The target was a class I glutamine amidotransferase from Gammaproteobacteria.

Target sequence: MFLIIQTGDPVPAAINQFGRFSDWFIRGMAIENRHALTVDVHLSQSLPTVEKAIETLTGIIITGSPAMVTDRDDWLVKTQRWLNQSLAYNIPTLGVCFGHQLLADLLGGQVAYNPKGRNLGLSEFTLSNHASTDSLLQSISQHVSIPTFASHMQQVKTLPQSATLLGCCELDENHAFRAEELLWGVQFHPEWNTAITQTYIKVRSEVLIEEGADPAKMITQLQPCDESYGLLAKFAAIAEAHAQR

Starting minibinder sequence: RRRLTPKNRELLIAGFILVQAYIDDPAAQAPREAGEEEPEAQELREAFRRYQEAEGPEEEAAYQRFMELLRYQ

Here is the predicted structure of the unmutated complex.
């Protein structure tokens, strides 16, 4: 069973056209719906107890959210407590965007607002020296950098002491990490495509113009991010292989 | 940690998903007419709660009860 910890919802325009975050992860991971449990923790839905979840648990996804880790919502604190208990079982875990920040915060890192403002759209992700020996990023480590989709106002300012830096982008030095053997955070969105990213740029067009950006130009520069998208199926394969050990 | 046969693993996963669907469905939480019951759904939710909360010597019995109810769904 893959547990999808859903921490928020897409903007309404994206929901209407593309579905919810969990639908995007299930598709990108190439897993069956009958093998995925989605829990809307941001709506105060209860997670199964850790001791009972692990009897069938193959991997954990933590989605993005419009929420801020620094706001310390009650559902966030409860979710982090559950995840802290899950660490003892070494379950393969991938936190994306808000989930990346949530994991870094849980592990003793620091989350803060981006000093250079909004990161939205196509972003160049530069791999660190550690990517070539990392089980998730090894498959793309022949690249110096890859294109990714990003959308965030906050970042991991300070990595957890236990974390290995896996890469950066221009606006965010700690853009991906690994902690433990099989716990990853990525600030970029492997579950997004060009159409989803375009929808977010359109929805944000007024605030982007106020910030001195050019939304029309940003949209024309979008391209497929196949290396980033492939990480979801790679994560699922790692998790399936680990569950058989 | 319990060793599961492939069949029992699939059944237990389906059980987690089914109970979560009852929690999320506003129609399933709606008040019922007097004298109308869903005893199977009520039993399943209670067996799940007992399975989640069970520790020590009661744990296996709570698991077997939950699995029993799932086999008859």
């Amino acid at each position: 069973m893959f547990l999808i910890i859903q921490t928020g919802d897409p903007v309404p325009a994206a929901i209407n056209q593309f579905g919810r975050f969990s639908d995007w992860f299930i598709r990108g991971m190439a897993i069956e719906n009958r093998h995925a449990l989605t829990v809307d923790v941001h709506l105060s839905q209860s997670l199964p107890t850790v001791e009972k979840a692990i009897e069938t648990l193959t991997g954990i996804i933590i989605t993005g959210s419009p929420a801020m880790v620094t706001d310390r919502d009650d559902w966030l604190v409860k979710t982090q407590r559950w995840l802290n208990q899950s660490l003892a079982y070494n379950i393969p875990t991938l936190g994306v965007c808000f989930g990346h920040q949530l994991l870094a915060d849980l592990l003793g890192g620091q989350v803060a607002y981006n000093p250079k403002g909004r990161n939205l759209g196509l972003s160049e992700f530069t791999l660190s020296n550690h990517a070539s020996t990392d089980s998730l990023l090894q498959s793309i480590s022949q690249h110096v950098s890859i294109p990714t989709f990003a959308s965030h106002m906050q970042q991991v300012k300070t990595l957890p002491q236990s974390a290995t830096l896996l890469g950066c982008c221009e606006l965010d030095e700690n853009h991906a990490f690994r902690a433990e053997e099989l716990l990853w955070g990525v600030q970029f969105h492997p579950e997004w495509n060009t159409a989803i990213t375009q929808t977010y740029i359109k929805v944000r067009s007024e605030v982007l113009i106020e910030e001195g950006a050019d939304p029309a130009k940003m949209i024309t520069q979008l391209q497929p991010c196949d290396e980033s998208y492939g990480l979801l199926a790679k994560f699922a394969a790692i998790a399936e292989a680990h569950a058989q050990r | 940690r319990r060793r599961l046969t492939p069949k029992n693993r699939e059944l237990l996963i389906a059980g987690f998903i089914l109970v979560q669907a009852y929690i999320d469905d506003p129609a399933a939480q709606a008040p019922r007419e007097a004298g109308e019951e869903e005893p199977e759904a009520q039993e399943l939710r209670e067996a799940f709660r007992r399975y989640q909360e069970a520790e020590g010597p009661e744990e296996e019995a709570a698991y077997q009860r939950f699995m029993e109810l799932l086999r008859y769904q």

All structures and binding outcomes described here were predicted by computation, and none was measured.

## Mutant 1: positions 12 and 59

Consider L12->F/E59->D, which greatly worsened predicted binding relative to the starting design. L12, in binder helix 1, had rested against target T56, while E59, in helix 4, lay against target K52 and near the like-charged E55. The mutant could not be placed reliably. Phenylalanine may have been too bulky beside T56, although this pair alone could not show which mutation was responsible.

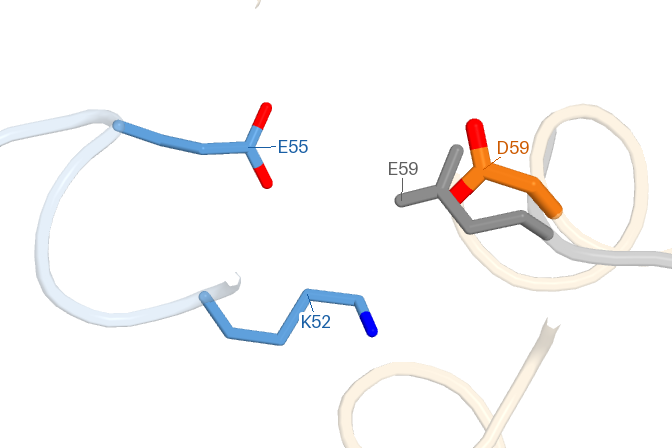
E59->D near target K52 and E55, overlaid on the earlier pose, with the old side chain gray, the new one orange and target residues blue. Only one of the repeated predictions is pictured each time, with dashes for its possible hydrogen bonds; only those that persist from model to model count as bonds in the text.

## Mutant 2: positions 24, 49 and 59

Following D24->N/R49->E/E59->D, the binder was predicted to bind more strongly, and all three mutations were kept. In helix 1, D24 had hydrogen-bonded to target Q45 but sat near the negative target D40. Neutral N24 removed that charge pairing, packed against Q45 and hydrogen-bonded to the target S46 backbone. D59 formed a salt bridge with target K52, while position 49, in helix 3, made no lasting contact before or after.

Better charge matching plausibly helped, though no mutation could be credited alone. The tolerance of D59 here also cast suspicion on F12 in the previous mutant.

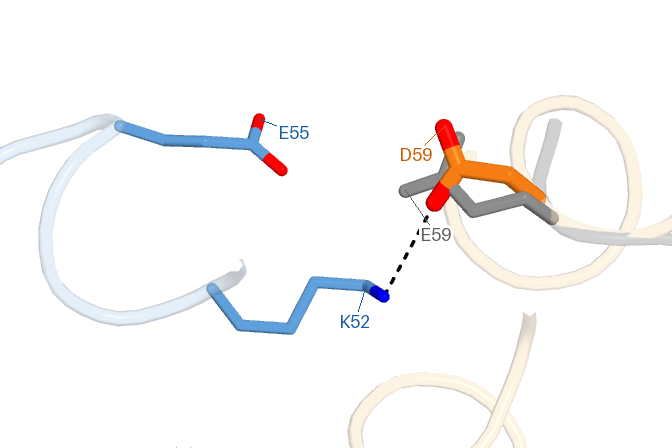
E59->D with target K52 and E55.

## Mutant 3: position 20

For Q20->M, the result was a large loss in predicted binding relative to the best design so far. Q20, in helix 1, had packed against target L37 and hydrogen-bonded to the target S46 backbone. Methionine lacks the amide for that bond, but without a dependable model of the complex, the cause remained uncertain.

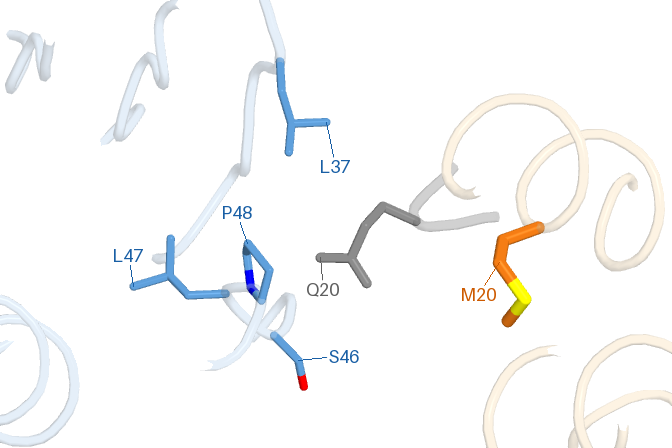
Q20->M overlaid on the earlier pose, with target L37, S46, L47 and P48.

## Mutant 4: positions 20 and 21

Computationally, the binder carrying Q20->M/A21->N bound more favorably than the best design so far, and replaced it. M20 lay against target L37, L47 and P48, a nonpolar patch suited to its flexible, hydrophobic side chain. Nearby, binder I17 shifted from target R34 to H35.

Because M20 alone had fared badly, A21->N made the difference in this background. Yet A21 had made no lasting contact and N21 only grazed target L37 and T38, so the contacts did not explain the rescue.

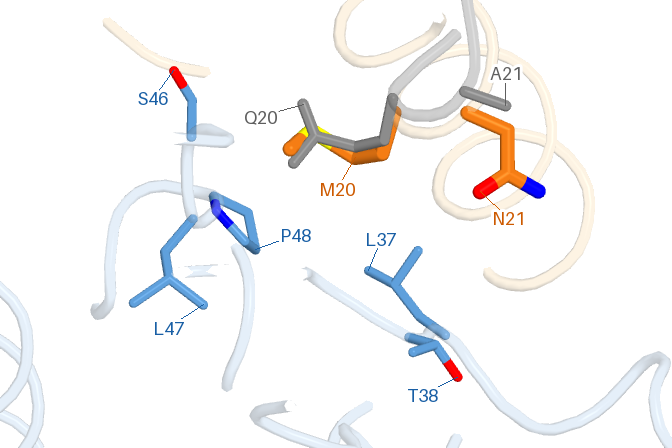
Q20->M/A21->N with target L37, T38, S46, L47 and P48.

## Mutant 5: positions 21 and 52

The N21->L/Q52->E change seemed to hurt predicted binding severely, leaving no trustworthy pose. Q52, in helix 3, had packed against target P48 and K52 and hydrogen-bonded to both backbone and side chain of target T49. Glutamate cannot donate hydrogen bonds as glutamine does, which may have disrupted this network. Losing binder N21 could also have been enough.

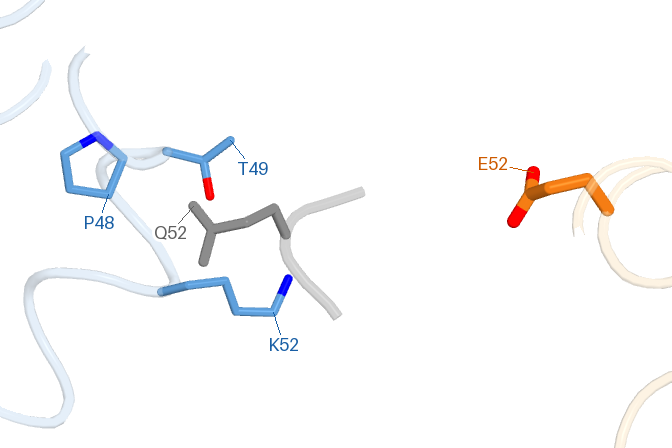
Q52->E overlaid on the earlier pose, with target P48, T49 and K52.

## Mutant 6: positions 20, 51 and 52

Consider M20->R/Y51->R/Q52->H, which sharply weakened modelled binding and gave no reliable complex. Y51, in helix 3, had packed against target K52 and hydrogen-bonded to target E55. Arginine there might have repelled K52, while R20 would have brought charge to the nonpolar patch and H52 could have disturbed the bonds to target T49. These effects could not be separated.

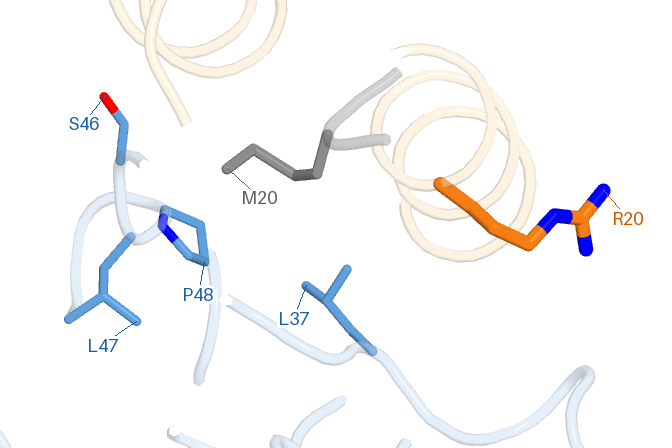
M20->R overlaid on the earlier pose, with target L37, S46, L47 and P48.

## Mutant 7: positions 13, 16 and 51

Following I13->Q/F16->Q/Y51->D, the binder was expected to bind far more weakly, and its placement became uncertain. In helix 1, I13 had covered target M1, H35 and T56, and F16 had covered target M1, P48, K52 and A53. Polar replacements probably gave up much of this hydrophobic burial, and D51 would have put an acid near target E55.

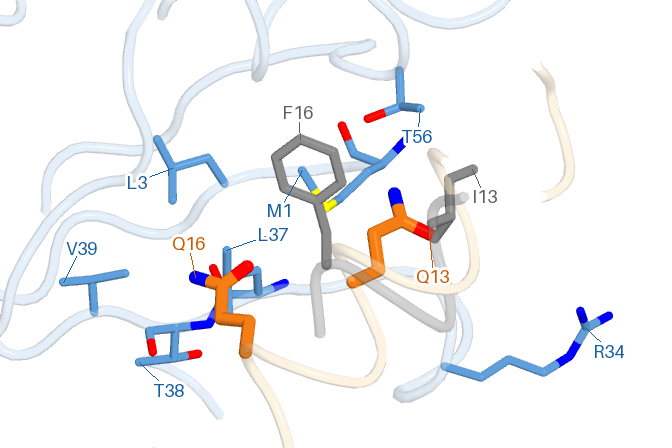
I13->Q/F16->Q overlaid on the earlier pose, with target residues including M1, R34, L37 and T56.

## Mutant 8: positions 1, 16 and 52

For R1->S/F16->D/Q52->S, the computed result was a large loss in binding, with no credible pose. R1, in the binder's N-terminal loop, had hydrogen-bonded to the target I54 backbone. Burying aspartate in place of the F16 ring was likely costly, and S52 may have been too short to keep the side-chain bonds to target T49. The share of each mutation was unknown.

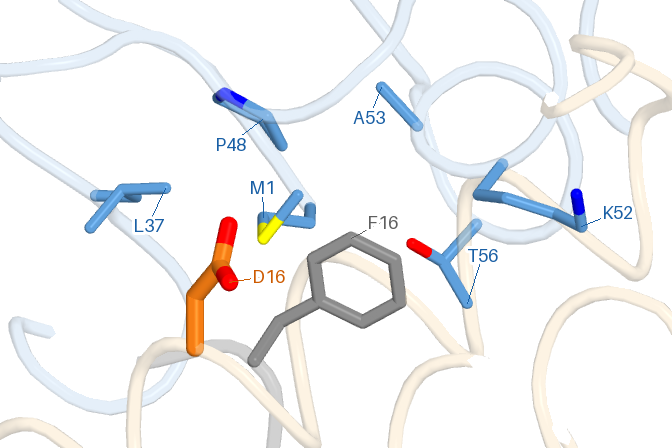
F16->D overlaid on the earlier pose, with target residues including M1, P48, K52 and A53.

## Mutant 9: position 31

Computationally, the binder carrying P31->A bound better than the best design so far, and the mutation was carried forward. Neither residue at this helix 2 position made steady contact with the target. Elsewhere, binder M20 gained packing against target S46 and binder Q52 against target T49, while binder N24 lost a backbone hydrogen bond to target Q45. Alanine suits helices better than proline, so the benefit may have come through the binder's own structure.

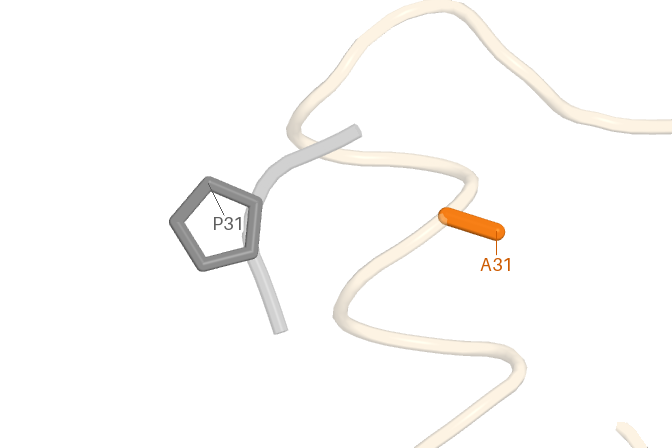
P31->A, with the old binder overlaid on the new pose and no target residue close enough to draw.

## Mutant 10: valine at position 1

The R1->V change seemed to do little to predicted binding and was not kept. In the best design so far, R1 only brushed target I54 and I91, and V1 similarly brushed target I54 and E55. There was apparently little to lose at this end of the chain.

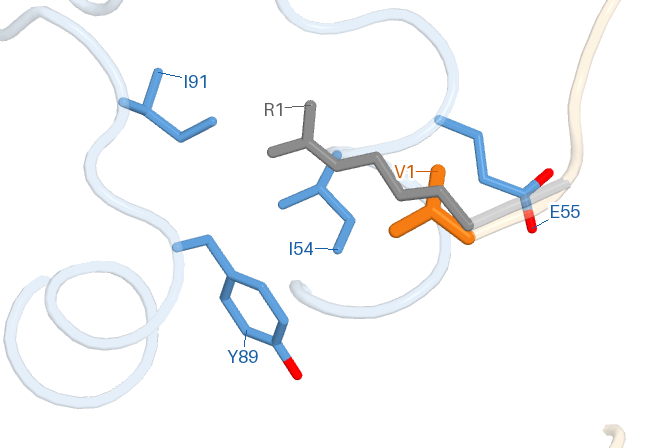
R1->V with target I54, E55, Y89 and I91.

## Mutant 11: leucine at position 1

Consider R1->L, which left modelled binding about the same, so R1 stayed. Leucine made a hydrophobic contact with target I54, but binder Q52 no longer packed against target T49. The two changes may have offset each other, or both may have been minor.

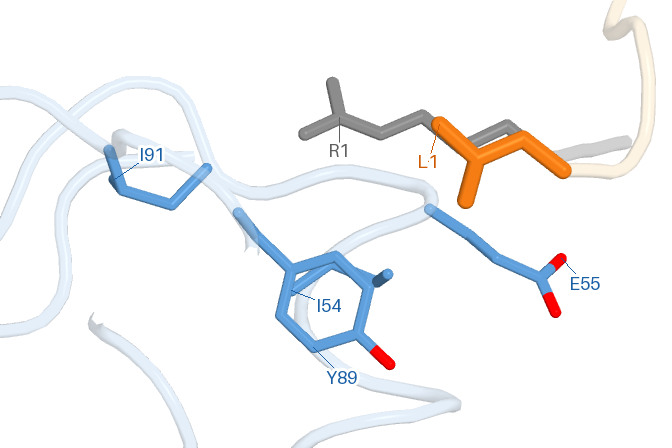
R1->L with target I54, E55, Y89 and I91.

## Mutant 12: position 36

Following E36->D, the binder was predicted to bind about as strongly as before, and E36 was retained. The mutation shortened a loop side chain while preserving its charge, and neither version engaged the target consistently.

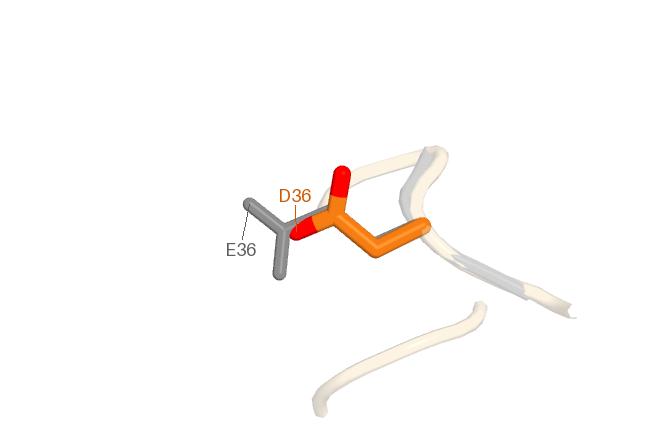
E36->D, with no target residue near enough to show.

## Mutant 13: positions 4 and 52

For L4->Y/Q52->L, the result was a loss in predicted binding. Loop residue L4 had only skimmed target E55 and T56, whereas Y4 packed against E55 and hydrogen-bonded to it. L52 kept its backbone bond to target T49 and its contact with target K52, but lost the side-chain bonds to T49 and the packing against target P48 and T49. Binder R2, E10 and M20 also lost packing. Together, these losses probably outweighed what tyrosine added.

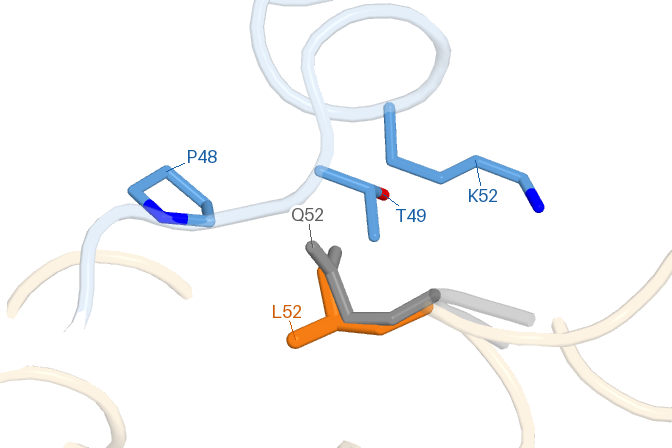
Q52->L with target P48, T49 and K52.

## Mutant 14: position 51

Computationally, the binder carrying Y51->H bound less favorably than the best design so far. Histidine preserved the backbone hydrogen bond to target K52, but neither packed against that lysine nor bonded to target E55. Binder Q52 also lost contact with target P48. This single mutation suggested that tyrosine's larger ring and far-reaching hydroxyl were useful here.

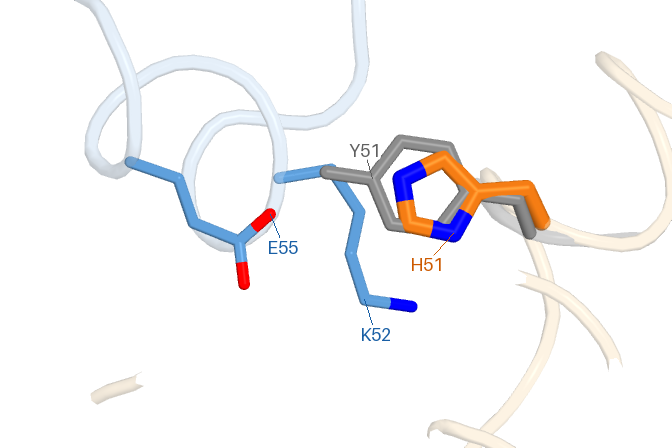
Y51->H with target K52 and E55.

## Mutant 15: position 41

The A41->Q change seemed to make little difference to computed binding and was not adopted. This helix 3 position had no persistent target contact with either residue, which probably explained why a longer, polar side chain was tolerated.

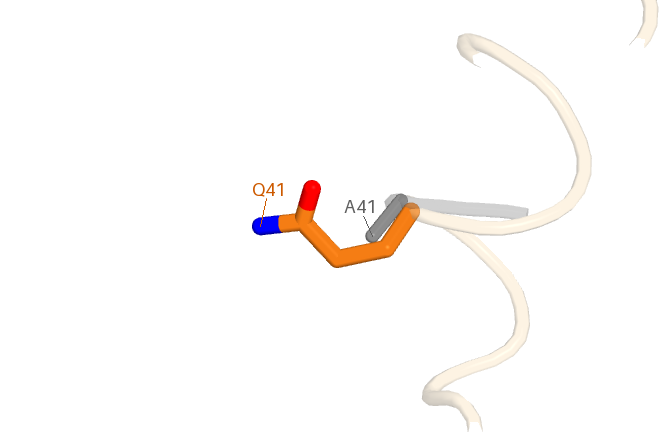
A41->Q, with no target residue within drawing range.

## Mutant 16: positions 9, 13 and 17

Consider R9->P/I13->L/I17->V, which greatly worsened predicted binding. P9 lost the hydrogen bonds R9 had made to target T58 and the target T56 backbone. L13 still met target M1 and H35 but no longer T56, and V17 touched target M1 instead of H35, A36 and L37. Binder E10 also lost its salt bridge to target R34 and its contacts with H35.

New contacts, including a salt bridge from binder R3 to target E55, did not compensate. Proline may have distorted helix 1, though the reshaped hydrophobic side chains could also have contributed.

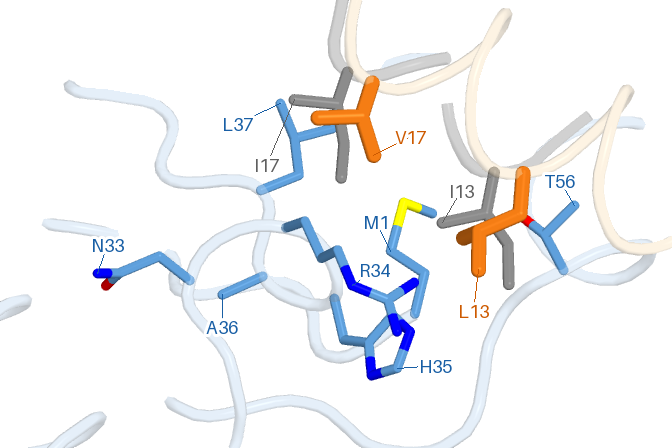
I13->L/I17->V with target residues including M1, H35, A36, L37 and T56.

## The best design

Mutant 9 was the best overall, combining Q20->M/A21->N/D24->N/P31->A/R49->E/E59->D. Its interface was modelled with confidence, and its predicted binding was far better than that of the starting design.

Final sequence: RRRLTPKNRELLIAGFILVMNYINDPAAQAAREAGEEEPEAQELREAFERYQEAEGPEDEAAYQRFMELLRYQ

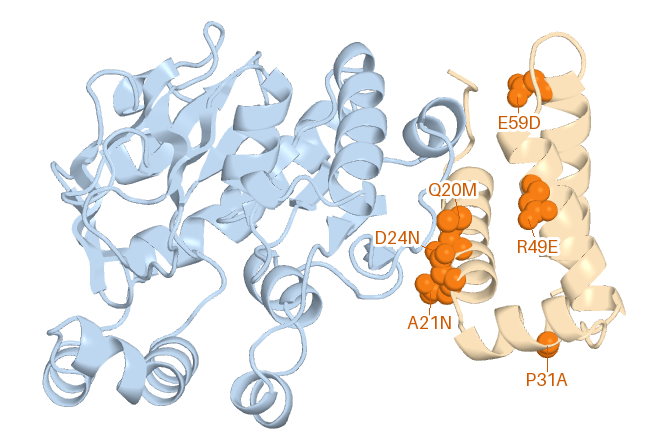
The final complex, with the target pale blue, the binder pale orange and side chains that differ from the start as orange spheres.

## What the predictions favored

The predictions favored a hydrophobic face on binder helix 1, where L12, I13, F16, I17 and M20 covered the target surface around M1, L37, P48 and T56. Methionine at 20 was favored only alongside N21. Polar binder residues flanked this face: R9 bonded to target T56 and T58, E10 paired with target R34, and neutral N24 replaced an acid near target D40.

A second contact area favored tyrosine at binder position 51, spanning target K52 and E55, and glutamine at 52, hydrogen-bonding to target T49. Binder D59 supplied a negative partner for target K52.

The predictions argued against histidine at 51. With less certainty, because the mutations came in groups, they also argued against polar or charged residues on the hydrophobic face, extra bulk at 12, proline at 9 and replacing Q52. The substitutions tried at binder positions 1, 36 and 41 made little difference on their own, whereas alanine was preferred to proline at 31 even without steady target contact.